Mutations in a minibinder against a plasmid partitioning protein

The target is a plasmid partitioning/stability family protein from Enterobacteriaceae.

Target sequence: MSDENKSRRCSFELFPDERTGDKIADKLIANEKLKERGRFMRAMLVTGAAFAAIDKRLPLLISELLTENTTLDDINKVISSVISGSFSVENNL

Starting binder: MSPIELFREAARDIEELLRDRPGEEEEDEDDESLGTTEKDDAARVTRFLRAMLRLNRSFAARLA

A model of the two together, with the target as the first chain:
Amino acid sequence: MSDENKSRRCSFELFPDERTGDKIADKLIANEKLKERGRFMRAMLVTGAAFAAIDKRLPLLISELLTENTTLDDINKVISSVISGSFSVENNL
Amino acid sequence: MSPIELFREAARDIEELLRDRPGEEEEDEDDESLGTTEKDDAARVTRFLRAMLRLNRSFAARLA
Repeated sequence: MSDENKSRRCSFELFPDERTGDKIADKLIANEKLKERGRFMRAMLVTGAAFAAIDKRLPLLISELLTENTTLDDINKVISSVISGSFSVENNL
Repeated sequence: MSPIELFREAARDIEELLRDRPGEEEEDEDDESLGTTEKDDAARVTRFLRAMLRLNRSFAARLA
């Protein structure tokens, strides 16, 4: 355990013309103050990582639900179903 | 890293982002039209951040 790098650079591309989620994300990032964009992207990335740690399909499933008609309640139902149904072992500790 | 700790970390980052925005946003729970007016992009970001904060806190509590 001798990794001395204290940070990791991450880069990614968004395709706003191909995916509605990418279009929304691009606008959210562009509207953040420059000094806050790193914190914003980190918060979104860590949120996605939390869902992936539960089930690696969750980030994709949530992105598939993001339409103009999707409510937060719809997303919560899908996430809760995966957490409760897929982790029956975890329900028993 | 547990999912609980990840949700808590994201929530803390979002709280920091909201601290620089003292404005209060009206609740538009019935309005699904995100960004119907592009004049107030800051309000749109604030509303999104509050929704994400609520989401992260909810799942952190549910999994604890």

All structures here, and the effect of every mutation, come from computed predictions rather than measurements.

What does L55M do in the binder's second helix? Predicted binding is about the same, so the starting binder remains the parent sequence, the best design so far and the basis for the next mutant. L55 rests against the target's F51. Methionine is also hydrophobic, but the mutant's pose is too uncertain to show whether it fills that role.

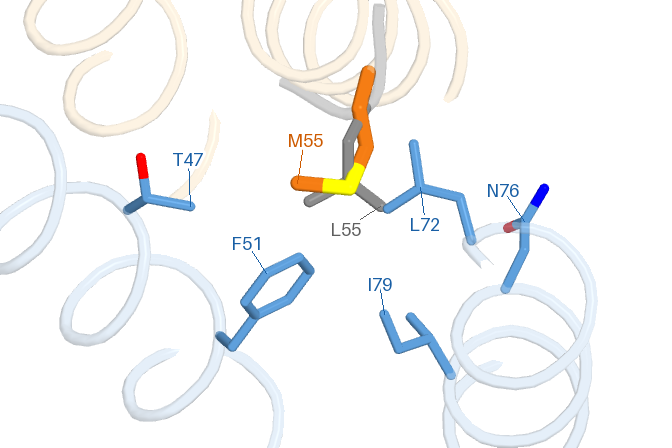
L55M near target T47, F51, L72, N76 and I79, with the old side chain gray, the new one orange and target residues blue. Throughout, dashed lines are the polar contacts of just the one model drawn; the text goes by what most predictions agree on, which may be fewer bonds.

How does D41S, earlier in that helix, fare? It is computed to be neutral and is not kept. Aspartate and serine both only graze the target's N31, so the negative charge seems to contribute little in this parent sequence.

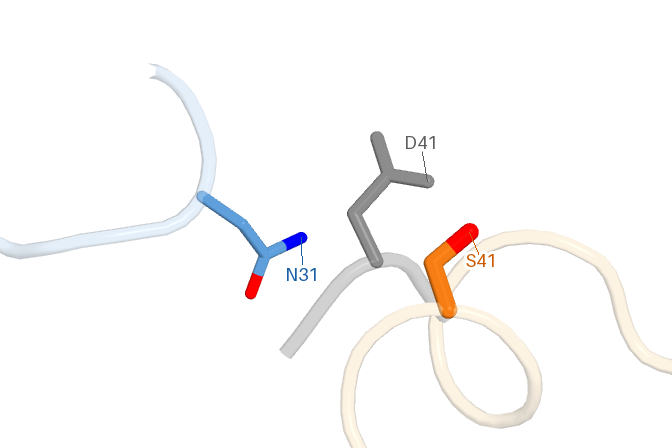
D41S beside target N31.

What happens with F7I in the first helix? The mutation is predicted to impair binding. F7 lies against the target's A50, F51 and I54, a hydrophobic patch that the smaller, branched isoleucine may cover less well. The mutant cannot be placed reliably, so its own contacts are unknown.

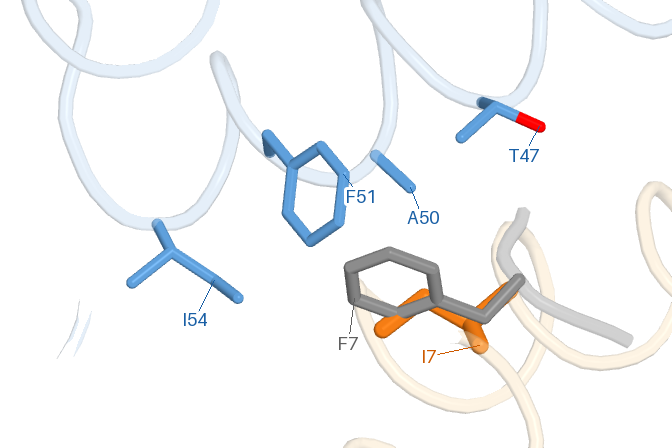
F7I with target T47, A50, F51 and I54.

How does an aromatic ring, introduced by L17F, compare with leucine? Predicted affinity falls. L17 fits against the target's E36, R39 and F40, where a bulky, rigid ring may be hard to accommodate, although no dependable pose is available to confirm crowding.

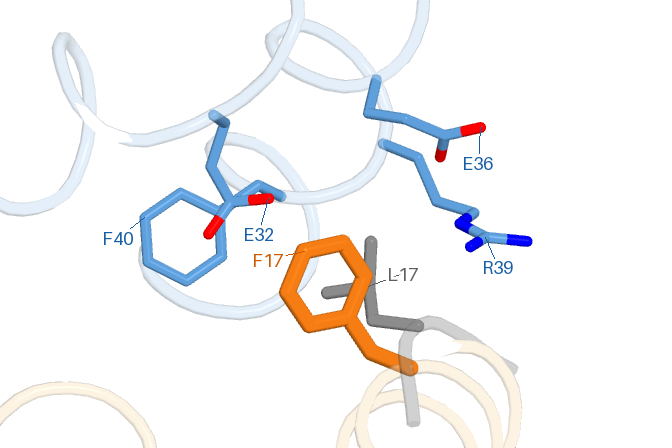
L17F with target E32, E36, R39 and F40.

What about E16N, one position earlier? It is disfavored by the calculation. E16 lies against the target's positively charged R39. The mutant's contacts are uncertain, but asparagine is shorter and uncharged, and so is probably a poorer partner for arginine.

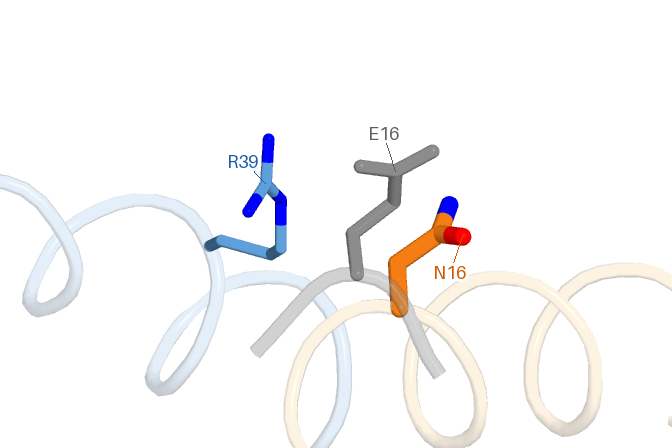
E16N beside target R39.

Does R54Y in the second helix make a difference? Predicted binding hardly moves, and the parent sequence stays. Neither arginine nor tyrosine makes a consistent contact with the target, which may explain the tolerance. Elsewhere, binder L6 loses touch with target A49 at no evident cost.

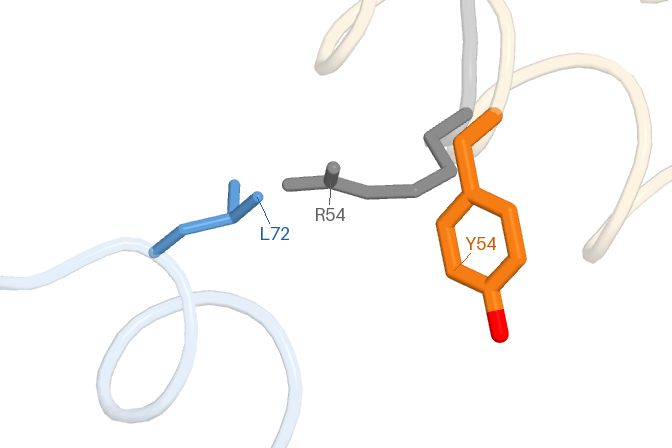
R54Y with target L72.

What follows from enlarging a first-helix alanine with A10V? The result is a predicted loss. A10 sets its methyl group against the target's V46 and T47. Valine's two extra carbons may not fit where the helices meet, though the mutant's placement is too doubtful to tell.

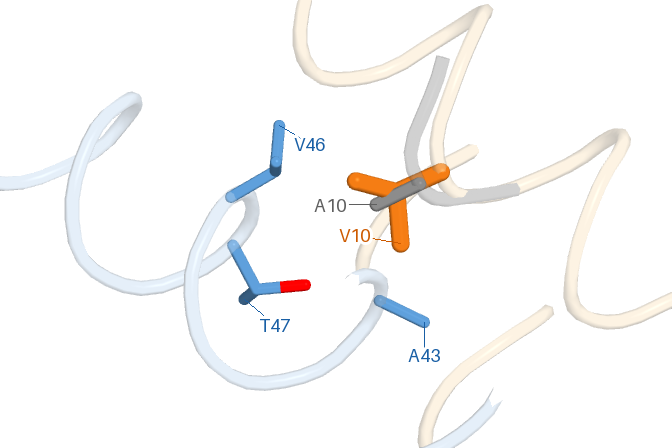
A10V with target A43, V46 and T47.

How does F59M, near the binder's C-terminus, turn out? It is predicted to improve binding and enters the parent sequence. F59 contacts the target's F51, I79 and I83, whereas M59 keeps F51 and I79, and binder L6 loses its contact with target A49. Those losses do not explain a gain. Perhaps flexible methionine settles into this hydrophobic site more easily than a ring.

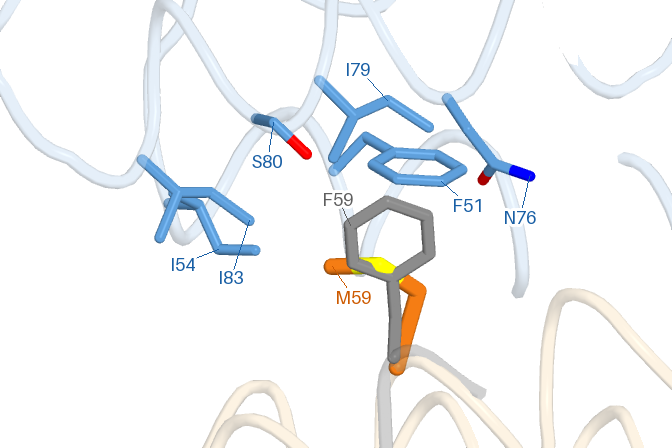
F59M with target F51, I54, N76, I79, S80 and I83.

What is the effect of R21N, in the loop between the binder's helices? Predicted affinity falls sharply. R21 forms a salt bridge with the target's E32, which short, neutral asparagine cannot reproduce. Losing that charge pair is the likely cause, although the mutant yields no trustworthy pose.

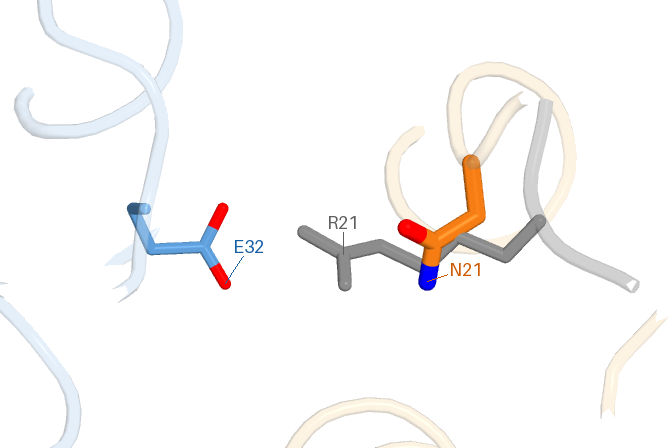
R21N beside target E32.

And T37A, farther along the loop? It is computed to be favorable and joins F59M in the parent sequence. T37 has no lasting contact with the target, while A37 rests against target E68. Removing threonine's branch may let the loop lie closer to the target.

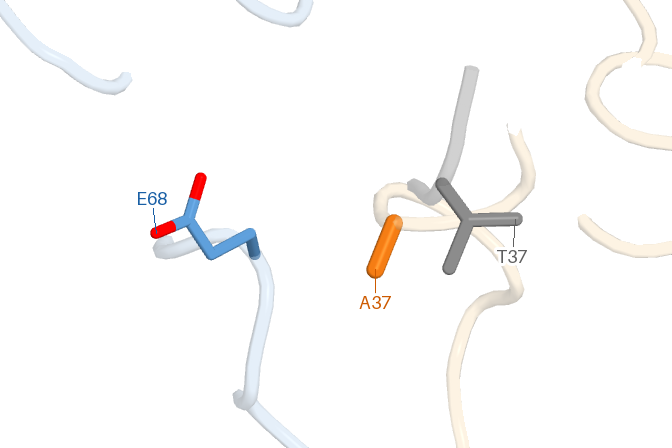
T37A beside target E68.

What does the neighboring mutation T36L bring? It gives a predicted gain and is also carried forward. T36 touches the target's I24 and hydrogen-bonds to the backbone of its T67 and E68. Leucine gives up those bonds and nestles among target I24, L28, L66 and E68, suggesting that filling this largely hydrophobic site is worth more. Nearby, binder D41 trades its touch on target N31 for a hydrogen bond, and binder R44 gains one to the backbone of target K27.

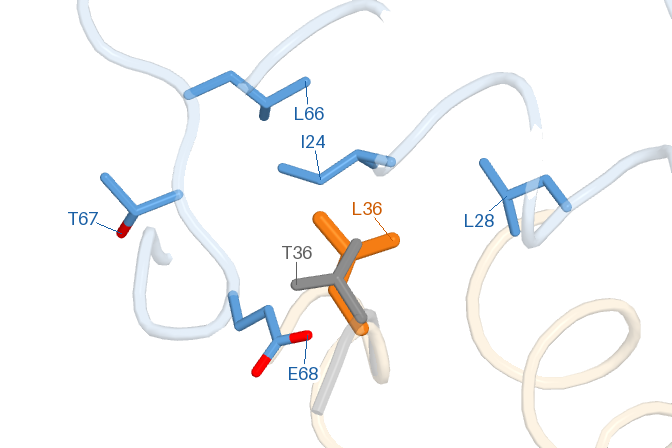
T36L with target I24, L28, L66, T67 and E68.

What if that side chain is then shortened by L36A? The predicted loss is large, and leucine stays. Alanine holds none of leucine's contacts, which supports the idea that the site needs filling. The loop also loosens elsewhere: binder E32 loses its backbone hydrogen bond with target L72, and binder L34 leaves target T70 and I75. New contacts from binder D13 and E16 to target R39, including a D13 salt bridge, apparently do not compensate.

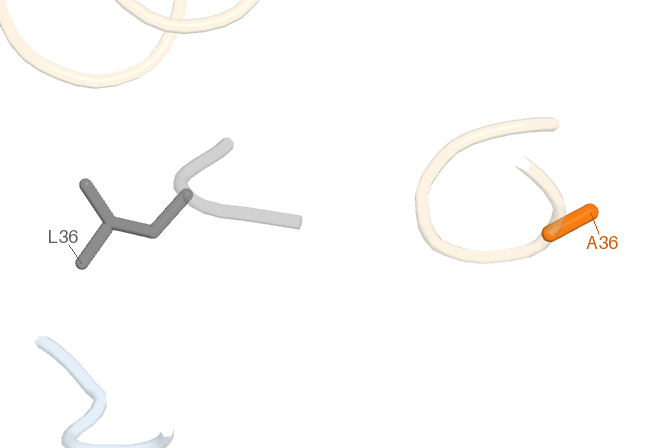
L36A, with the old binder laid onto the new pose and no target residue near enough to draw.

How does A51L in the second helix compare with the parent sequence? It is computed to be unfavorable. A51 sits against the target's L72, which the larger leucine only brushes. Binder L34 loses its packing with target L72 and I75, and binder L36 with target L66, while L34 gains a backbone hydrogen bond to target T70 and binder L55 reaches target L72. The extra bulk may unsettle the way the loop lies on the target.

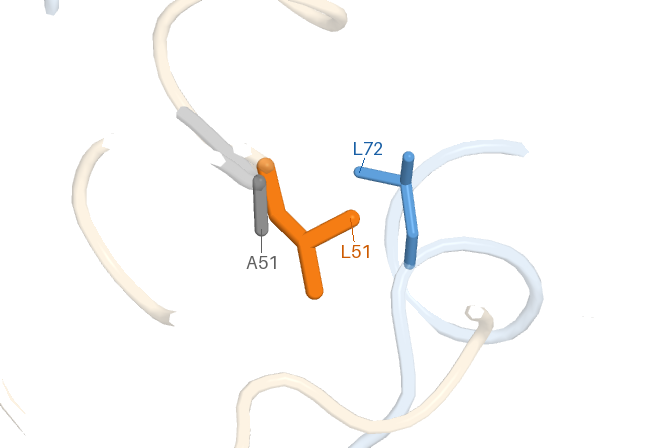
A51L beside target L72.

What comes of exchanging a charged side chain for a hydrophobic one with R62L? Predicted affinity is essentially unchanged, and arginine is retained. The hydrogen bond from R62 to the target's S80 gives way to a glancing contact with its I83, and binder R44 loses its bond to the target's K27 backbone. Neither hydrogen bond appears decisive.

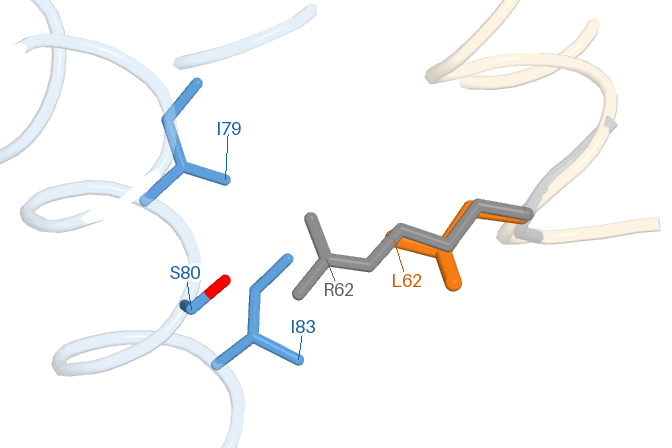
R62L with target I79, S80 and I83.

How does F7V fare in the first helix? It is predicted to impair binding. Where phenylalanine spans the target's A50, F51 and I54, valine only skims A50, and a new contact between binder L55 and target I75 does not make up the difference. Together with F7I, this suggests that smaller branched side chains lack the reach to cover the patch.

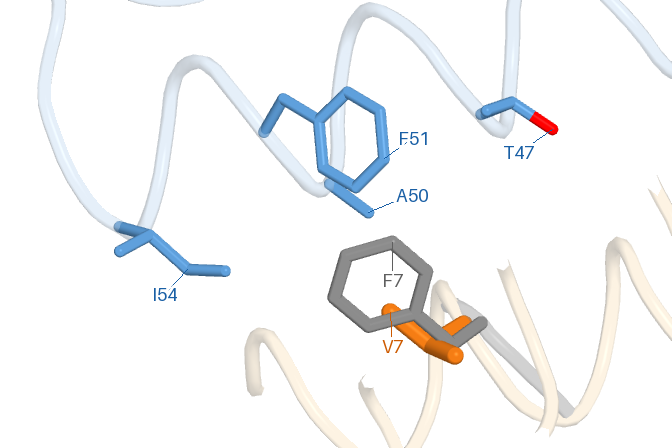
F7V with target T47, A50, F51 and I54.

What does A37H do in the loop? The calculation shows no clear preference, so alanine stays. In the current parent sequence A37 only lightly touches the target's E68, and histidine does the same. Since this larger residue is tolerated, small size alone cannot explain the earlier predicted gain from T37A. Threonine's branching next to the backbone may instead suit the loop poorly.

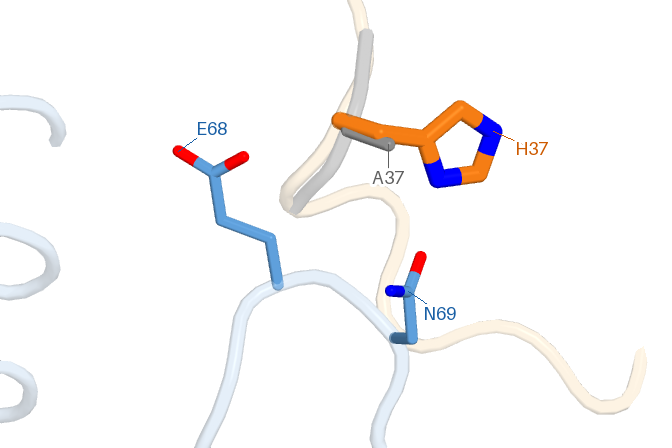
A37H with target E68 and N69.

Which design comes out best overall? It is F59M+T37A+T36L, which is predicted to bind far better than the starting binder and has a confidently modelled interface.

Final sequence: MSPIELFREAARDIEELLRDRPGEEEEDEDDESLGLAEKDDAARVTRFLRAMLRLNRSMAARLA

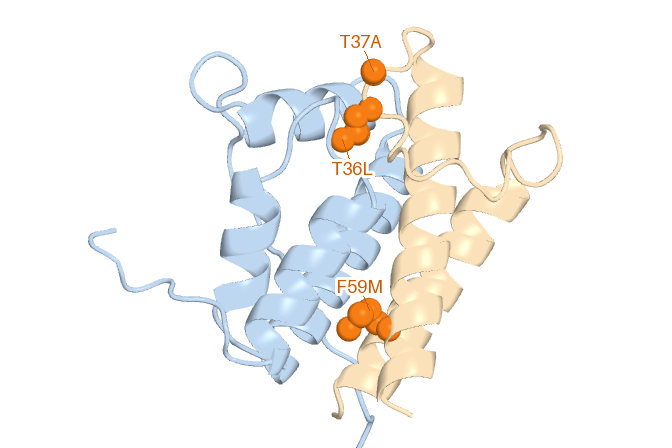
The whole final complex, with the target pale blue, the binder pale orange and the side chains of F59M+T37A+T36L as orange spheres.

What does this target want from a binder? The predictions favor hydrophobic coverage from both helices and the loop between them. That means an aromatic ring at binder position 7 over target A50, F51 and I54, leucine at 36 against target I24, L28 and L66, and methionine rather than phenylalanine at 59 beside target F51 and I79. Binder F48, L49 and M52 cover the patch around target F40 and M44, and binder L34 lies on target L72 and I75, although no mutant tests these positions directly. The calculations also favor complementary charges, above all arginine at binder position 21 opposite target E32, and also glutamate at 16 opposite target R39.

The predictions disfavor replacing those charges with asparagine, shrinking binder F7 or L36, putting threonine at 37, and adding bulk at binder A10, L17 or A51, where the fit already seems close. Binder positions 41, 54, 55 and 62 tolerate the single substitution tried at each, but with no predicted gain.